# Engineering a minibinder against UPF0102 protein Dtox_1218

The target is UPF0102 protein Dtox_1218 from Eubacteriales.

Target sequence: MTVKKQLLGRLGESVAARYLYSKGFIIIHQNFRCRLGEIDIIAREKGVTVFVEVRSRCGSSYGLPQESVVIKKQVKLRKLAQYYIARYALTGDFRFDVVAVMFEQDNSIKLIEHFRNAF

Starting binder: NKDKMMAFLVEIEVDGKEYDLAIAIFPNKDGSRTADFFLYVDGNIIRFTLYVKDFNKEDEESEIRKKLIEMLESEEFAEKVLEEIKKYAQ

The predicted pose of the binder on its target:
Amino acid sequence: MTVKKQLLGRLGESVAARYLYSKGFIIIHQNFRCRLGEIDIIAREKGVTVFVEVRSRCGSSYGLPQESVVIKKQVKLRKLAQYYIARYALTGDFRFDVVAVMFEQDNSIKLIEHFRNAF
Amino acid sequence: NKDKMMAFLVEIEVDGKEYDLAIAIFPNKDGSRTADFFLYVDGNIIRFTLYVKDFNKEDEESEIRKKLIEMLESEEFAEKVLEEIKKYAQ
Repeated sequence: MTVKKQLLGRLGESVAARYLYSKGFIIIHQNFRCRLGEIDIIAREKGVTVFVEVRSRCGSSYGLPQESVVIKKQVKLRKLAQYYIARYALTGDFRFDVVAVMFEQDNSIKLIEHFRNAF
Repeated sequence: NKDKMMAFLVEIEVDGKEYDLAIAIFPNKDGSRTADFFLYVDGNIIRFTLYVKDFNKEDEESEIRKKLIEMLESEEFAEKVLEEIKKYAQ
């Protein structure tokens, strides 16, 4: 992965967190890391714990492509979420969302799309 | 626009070394802005955040870009970058 792609990934995570905050989410963690891996964003919406995967793209095509999280990544993120839930003794409902961030070639923000209950 | 999130990807030079830097700038309710920085160093990304009072909520994008360039070229920012690299290495 190129330096540019790595930095755009980080930009996308920061942008996604602020976007969710502007929509009334409470941001709990950004880039939560443990020995099992990393969760991009952990947030709360109306009492639900939301584990968010951020997908960043830079492209010249129209609109955002439909973004799906490959099965292998879904399994890993569910394990990470279980670890987080146990570590902080969380109760109640949880879900997994995807936020897609599209950048223009000049790195300006083109589009942000939020997919609730994405997996 | 005053509620607009902005993003930049630039190269900077500190002490004769070049660094790739990504920047996200967010408006705050009090009229200031928060800037998240992502600094690429030797295969790693270092994140730090600055509260930037001089970046007024009402400033146009072109004015924000100008103020950002001035900040990035300052000795104060260079010192901040070196400090963050040092902290990360520990």

All structures here are computed, so every effect on binding is a prediction rather than a measurement.

## Round 1: M5L, L9F and R47K

The starting binder is the first reference, the design a variant must beat. Its loop residue M5 rests on target V15 and R18, L9 in strand 1 meets target K4, L7 and N107, and R47 in strand 4 grazes target Q30. Together, M5L, L9F and R47K are predicted to weaken binding greatly and are discarded.

Binder L5 shifts to target I109, F9 adds target L8 and L11, and K47 makes only glancing contacts. Binder A22 loses target L11. Leaving the target helix at V15 and R18 may be costly, but the three effects cannot be separated.

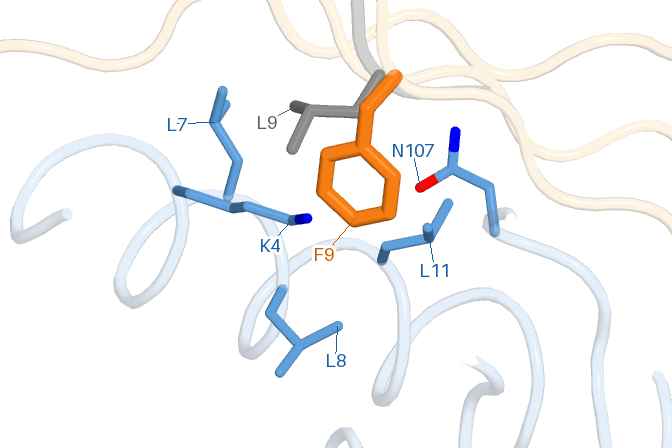
L9F beside target K4, L7, L8, L11 and N107, with the old side chain gray, the new one orange and target residues blue. Dashes in these pictures mark polar contacts in a single prediction; some don't hold up in repeat predictions, and the text doesn't count them.

## Round 2: A7I

Binder A7, in strand 1, lies against target L11 and I109. The predicted effect of A7I is a large loss of target engagement, so alanine stays.

Isoleucine keeps both partners and adds target N107, while binder L9 gains target L8. More contact need not mean a better fit: with its present neighbors, the bulkier, branched side chain may crowd the interface.

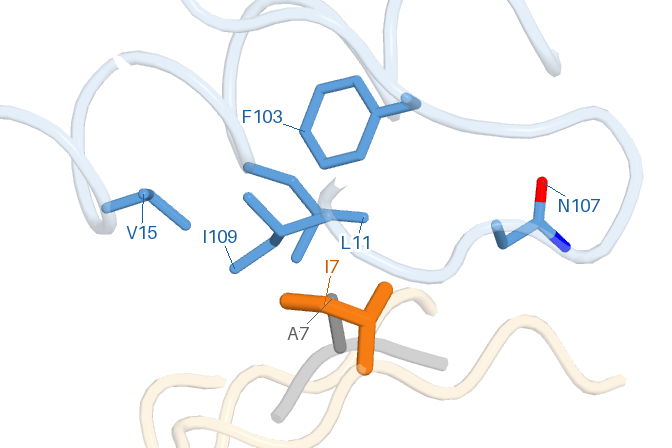
A7I with target L11, V15, F103, N107 and I109.

## Round 3: I25L

Binder I25, in strand 2, has no lasting contact with the target. Binding after I25L is predicted to be stronger, and this variant becomes the reference.

Leucine has no stable partner on the target either, so its contacts do not explain the gain. Moving the side chain's branch point might improve packing within the binder.

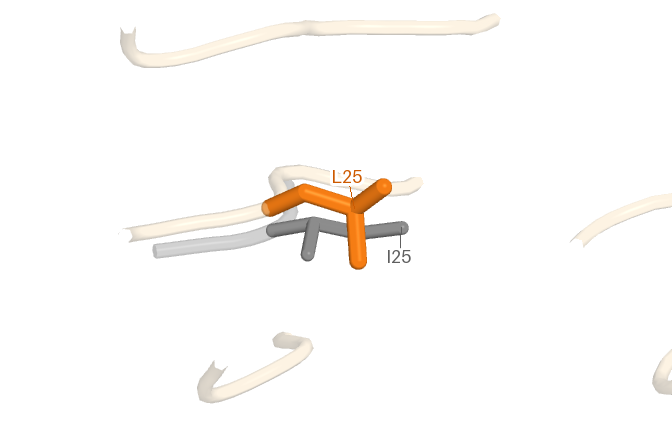
I25L, with no target residue near enough to show.

## Round 4: L9R

Binder L9 sits against target K4, L7 and N107. In the prediction, L9R seems to hurt binding severely, and the reference stands.

The complex cannot be modeled reliably, leaving the new contacts unknown. A positive charge is plausibly unwelcome beside the target's nonpolar L7 and positive K4.

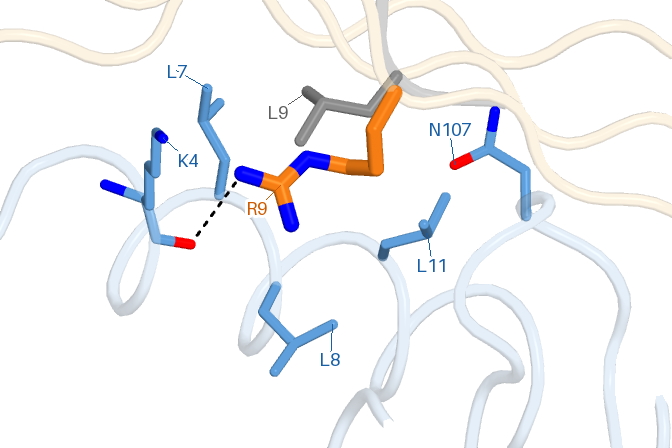
L9R with target K4, L7, L8, L11 and N107.

## Round 5: M5V, T34D and Y40V

In the reference, binder M5 touches target V15, R18 and Y19. In strand 3, T34 brushes target R18 and Y40 covers target V3 and L7. The replacements M5V, T34D and Y40V are predicted to weaken binding sharply and are dropped.

Binder D34 forms a salt bridge with target R18, but V5 moves to target I109, which binder A7 loses, and V40 retains only target L7. The charge pair probably cannot repay the packing surrendered by two shorter side chains.

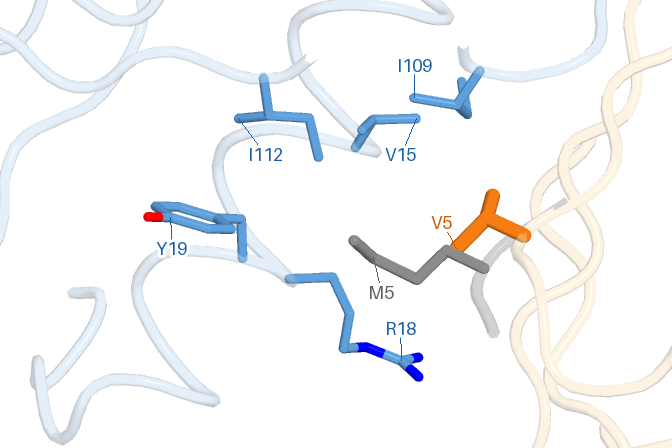
M5V with target V15, R18, Y19, I109 and I112.

## Round 6: A22G

Binder A22, in strand 2, contacts target L7 and L11. With A22G, predicted target engagement is comparable to that of the reference, which is retained.

Glycine only skims those leucines. Binder L9 gains target L8 and L11, while binder A7 loses target L11 and binder Y40 loses target L7. Removing the methyl group appears to redistribute packing at little net cost.

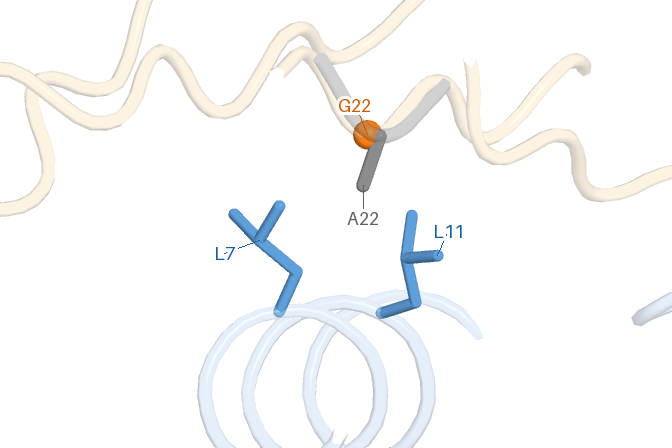
A22G with target L7 and L11.

## Round 7: L21F

Binder L21, in strand 2, scarcely reaches target L7. Binding after L21F is predicted to be weaker, so leucine remains.

Phenylalanine is just as peripheral, yet binder F38 and Y40 lose target L11 and L7, respectively. The ring may act indirectly, disturbing how the binder's sheet meets the target helix.

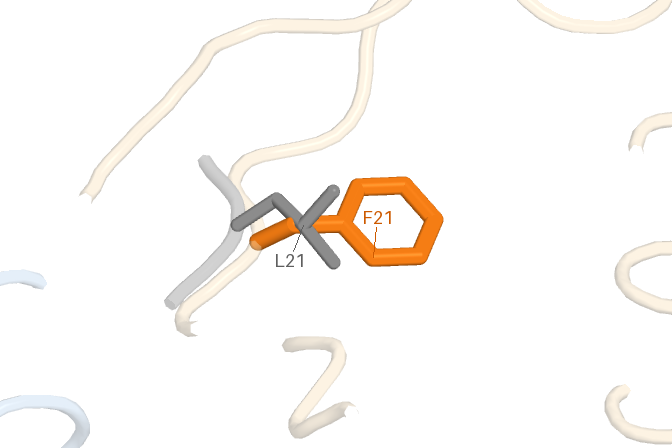
L21F, with no target residue close enough to appear.

## Round 8: L9Q, F38Y and I45Y

Binder L9 meets target K4, L7 and N107; F38, in strand 3, covers target R10, L11 and S14; and I45, in strand 4, touches target Q6, L7 and R10. Combining L9Q, F38Y and I45Y seems to hurt predicted binding badly, and none is kept.

Each new side chain makes a hydrogen bond to the target: Q9 to the K4 backbone, Y38 to S14 and Y45 to R10. Binder E11 also forms a salt bridge with target K4. However, packing against target L7, L11, V15 and Y19 diminishes. Polar groups must shed water to pair, so these bonds may be poor compensation.

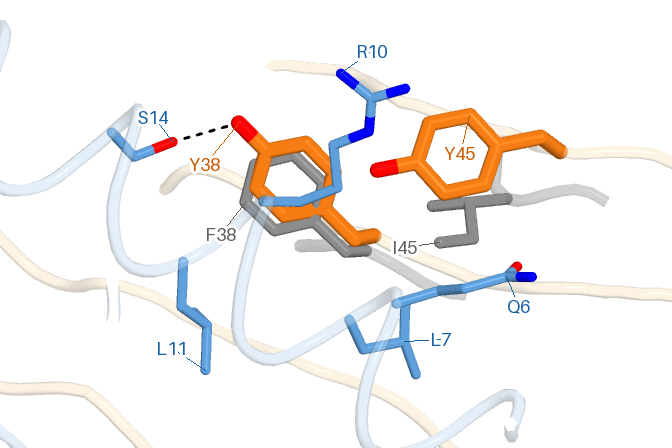
F38Y and I45Y with target Q6, L7, R10, L11 and S14.

## Round 9: I23M, T34Y and D36T

Binder I23, in strand 2, grazes target L11. In strand 3, T34 grazes target R18 and D36 hydrogen-bonds to target S14. Introducing I23M, T34Y and D36T is predicted to weaken binding greatly, leaving the reference unchanged.

Binder M23 and Y34 remain marginal to the interface, and T36 fails to keep the hydrogen bond. That loss is a plausible cause, although the other replacements may contribute.

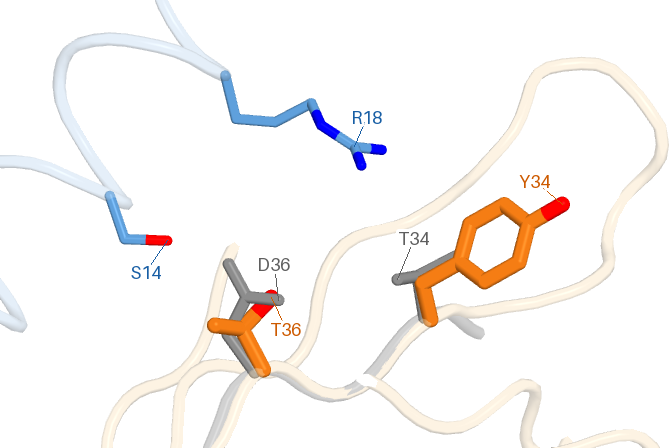
D36T and T34Y with target S14 and R18.

## Round 10: Y51E

Binder Y51, in strand 4, makes no persistent target contact. Y51E has little predicted effect on target engagement and is not adopted.

Glutamate also finds no regular partner. Lying outside the interface probably lets this position tolerate a very different chemistry.

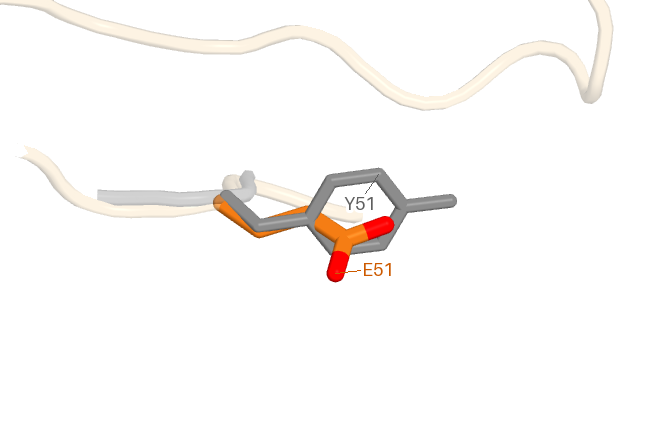
Y51E, with no target residue within drawing range.

## Round 11: I45F

Binder I45 nestles against target Q6, L7 and R10. Binding after I45F is predicted to be much weaker, so isoleucine stays.

Of those partners, phenylalanine keeps only R10. Binder D20 moves from target V3 to K4, binder E11 forms a salt bridge with that lysine, and binder Y40 gains target Q6. The flat ring seems to fit less well than branched isoleucine, shifting nearby contacts.

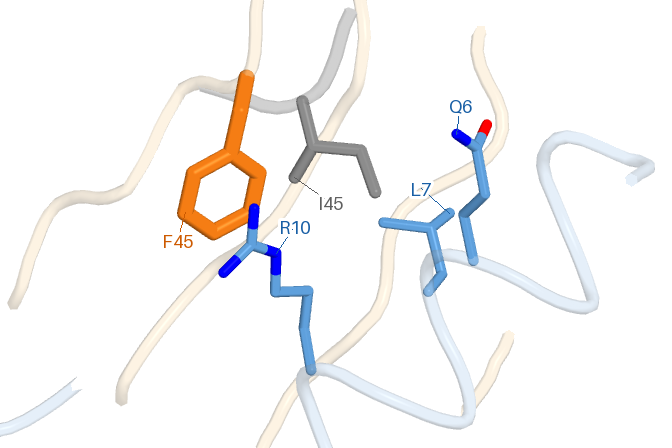
I45F with target Q6, L7 and R10.

## Round 12: I45Y

Binder I45, with its contacts to target Q6, L7 and R10, now becomes tyrosine with no accompanying replacement. I45Y seems to hurt predicted binding and is set aside.

This ring also rests only on target R10. Binder F8 gains target N107 and binder E11 pairs with target K4, but binder M5 and L9 lose target V15 and N107, respectively. Both aromatic replacements give up target Q6 and L7, suggesting a shape mismatch. The contacts do not clearly explain why tyrosine costs less.

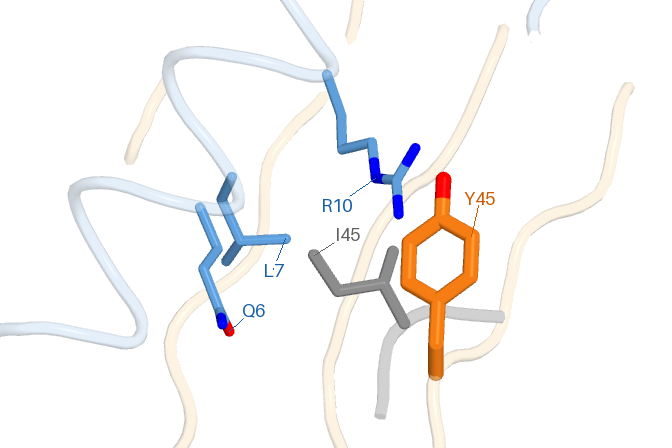
I45Y with target Q6, L7 and R10.

## Round 13: M5D, Y40N and G43K

Binder M5 contacts target V15, R18 and Y19, and binder Y40 contacts target V3 and L7, while G43, in a binder loop, has no consistent partner. M5D, Y40N and G43K together are predicted to weaken binding severely and are discarded.

Binder D5 merely brushes target R18 and I109, N40 keeps only target V3, and K43 gains no lasting contact. Shorter, polar side chains at 5 and 40 probably leave nonpolar target surface uncovered.

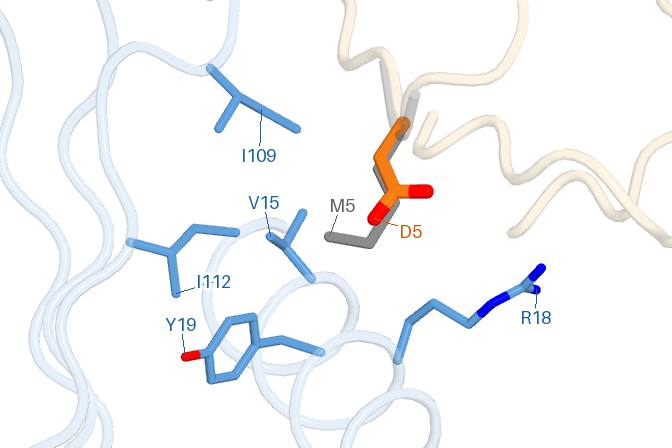
M5D with target V15, R18, Y19, I109 and I112.

## Round 14: M5D, D20E and F26L

Binder M5 again starts on target V15, R18 and Y19. In strand 2, D20 touches target V3, and F26 spans target S14, V15 and R18. With M5D, D20E and F26L, predicted target engagement falls far below that of the reference, which stands.

Binder E20 keeps target V3, but D5 makes only faint contacts and L26 holds only target R18. Other contacts rearrange as well. Neither position 5 nor 26 now covers target V15, a likely contributor to the loss.

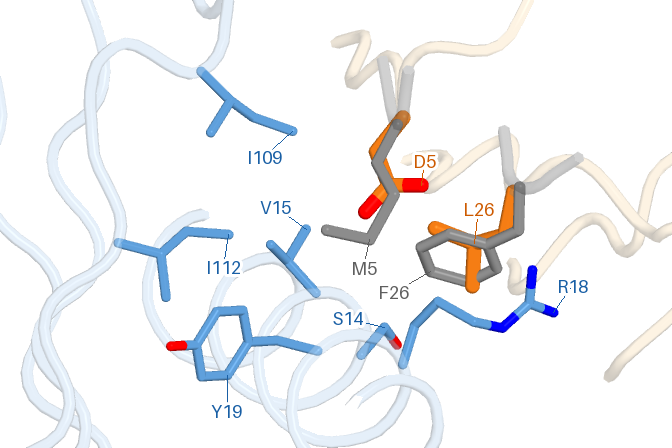
M5D and F26L with target S14, V15, R18, Y19, I109 and I112.

## Round 15: A7I, D20P and A22G

Binder A7 lies on target L11 and I109, D20 on target V3, and A22 on target L7 and L11. Binding after A7I, D20P and A22G is predicted to be stronger, and all three enter the reference.

Binder I7 meets target L11, F103 and N107, P20 keeps target V3, and G22 only skims target L7 and L11. Binder L9 gains target L8 and L11, although M5 loses target Y19 and Y40 loses target L7.

Alone, A7I is predicted to be very harmful in the starting binder, and A22G is about neutral in round 6. Glycine may make room for isoleucine around target L11, while proline may stiffen the backbone. D20P is never tested alone, and I25L is absent in round 2, so no single replacement can take the credit.

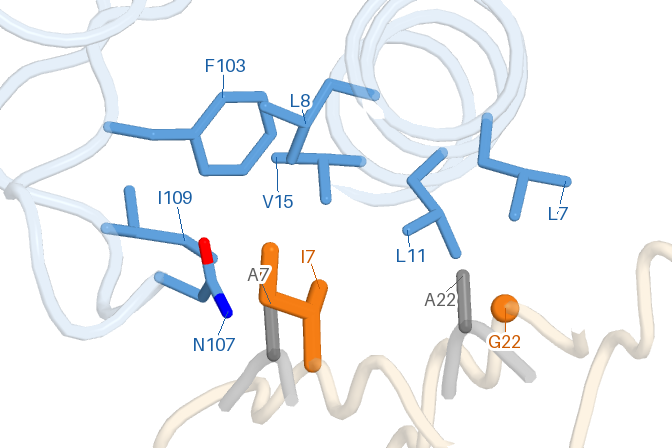
A7I and A22G with target L7, L8, L11, V15, F103, N107 and I109.

## Round 16: L9I, L21H and I23E

Binder L9 now contacts target K4, L7, L8, L11 and N107, while binder L21 and I23 lightly touch target L7 and L11, respectively. L9I, L21H and I23E together seem to hurt predicted binding greatly and are dropped.

No dependable model of the complex emerges, so contacts offer no explanation. Polar side chains at 21 and 23 may destabilize the binder, and isoleucine may fit position 9 poorly.

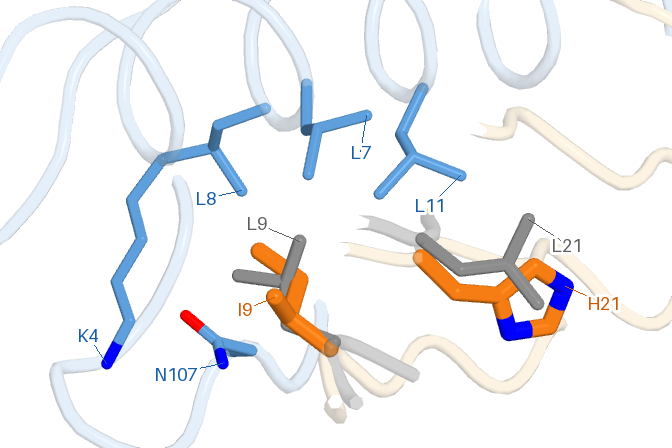
L9I and L21H with target K4, L7, L8, L11 and N107.

## What the target wants from a binder

The best design comes from round 15 and carries A7I, D20P, A22G and I25L. Its interface is modeled with confidence, and it is predicted to bind better than the starting binder.

Final binder: NKDKMMIFLVEIEVDGKEYPLGIALFPNKDGSRTADFFLYVDGNIIRFTLYVKDFNKEDEESEIRKKLIEMLESEEFAEKVLEEIKKYAQ

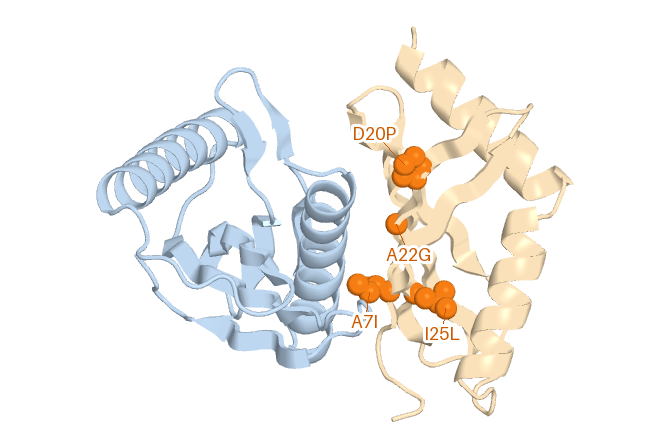
The final complex, with the target pale blue, the binder pale orange and side chains that differ from the start as orange spheres.

The predictions favor a sheet that lays closely fitted nonpolar side chains along the target helix from V3 to R18. Binder L9 covers target L7, L8 and L11, binder F38 spans target R10, L11 and S14, and the aliphatic binder I45 fits against target Q6, L7 and R10. Large nonpolar residues, binder M5 and F26, cover target V15 and R18, while binder P20 and Y40 meet target V3. Isoleucine at binder position 7 reaches target F103 and is favored in the company of P20 and G22. Away from the interface, leucine is preferred to isoleucine at 25.

Hydrogen bonds complete the modeled interface: binder D36 to target S14, binder N28 and the P27 backbone to target R18, and binder R47 to target Q30.

Single replacements in the binder argue against arginine at 9, phenylalanine at 21, aromatic rings at 45 and isoleucine at 7 on its own. Combined replacements suggest, less directly, avoiding shorter side chains at 5, 26 and 40 and keeping aspartate at 36. Overall, the predictions favor preserving nonpolar packing over trading it for extra hydrogen bonds or salt bridges.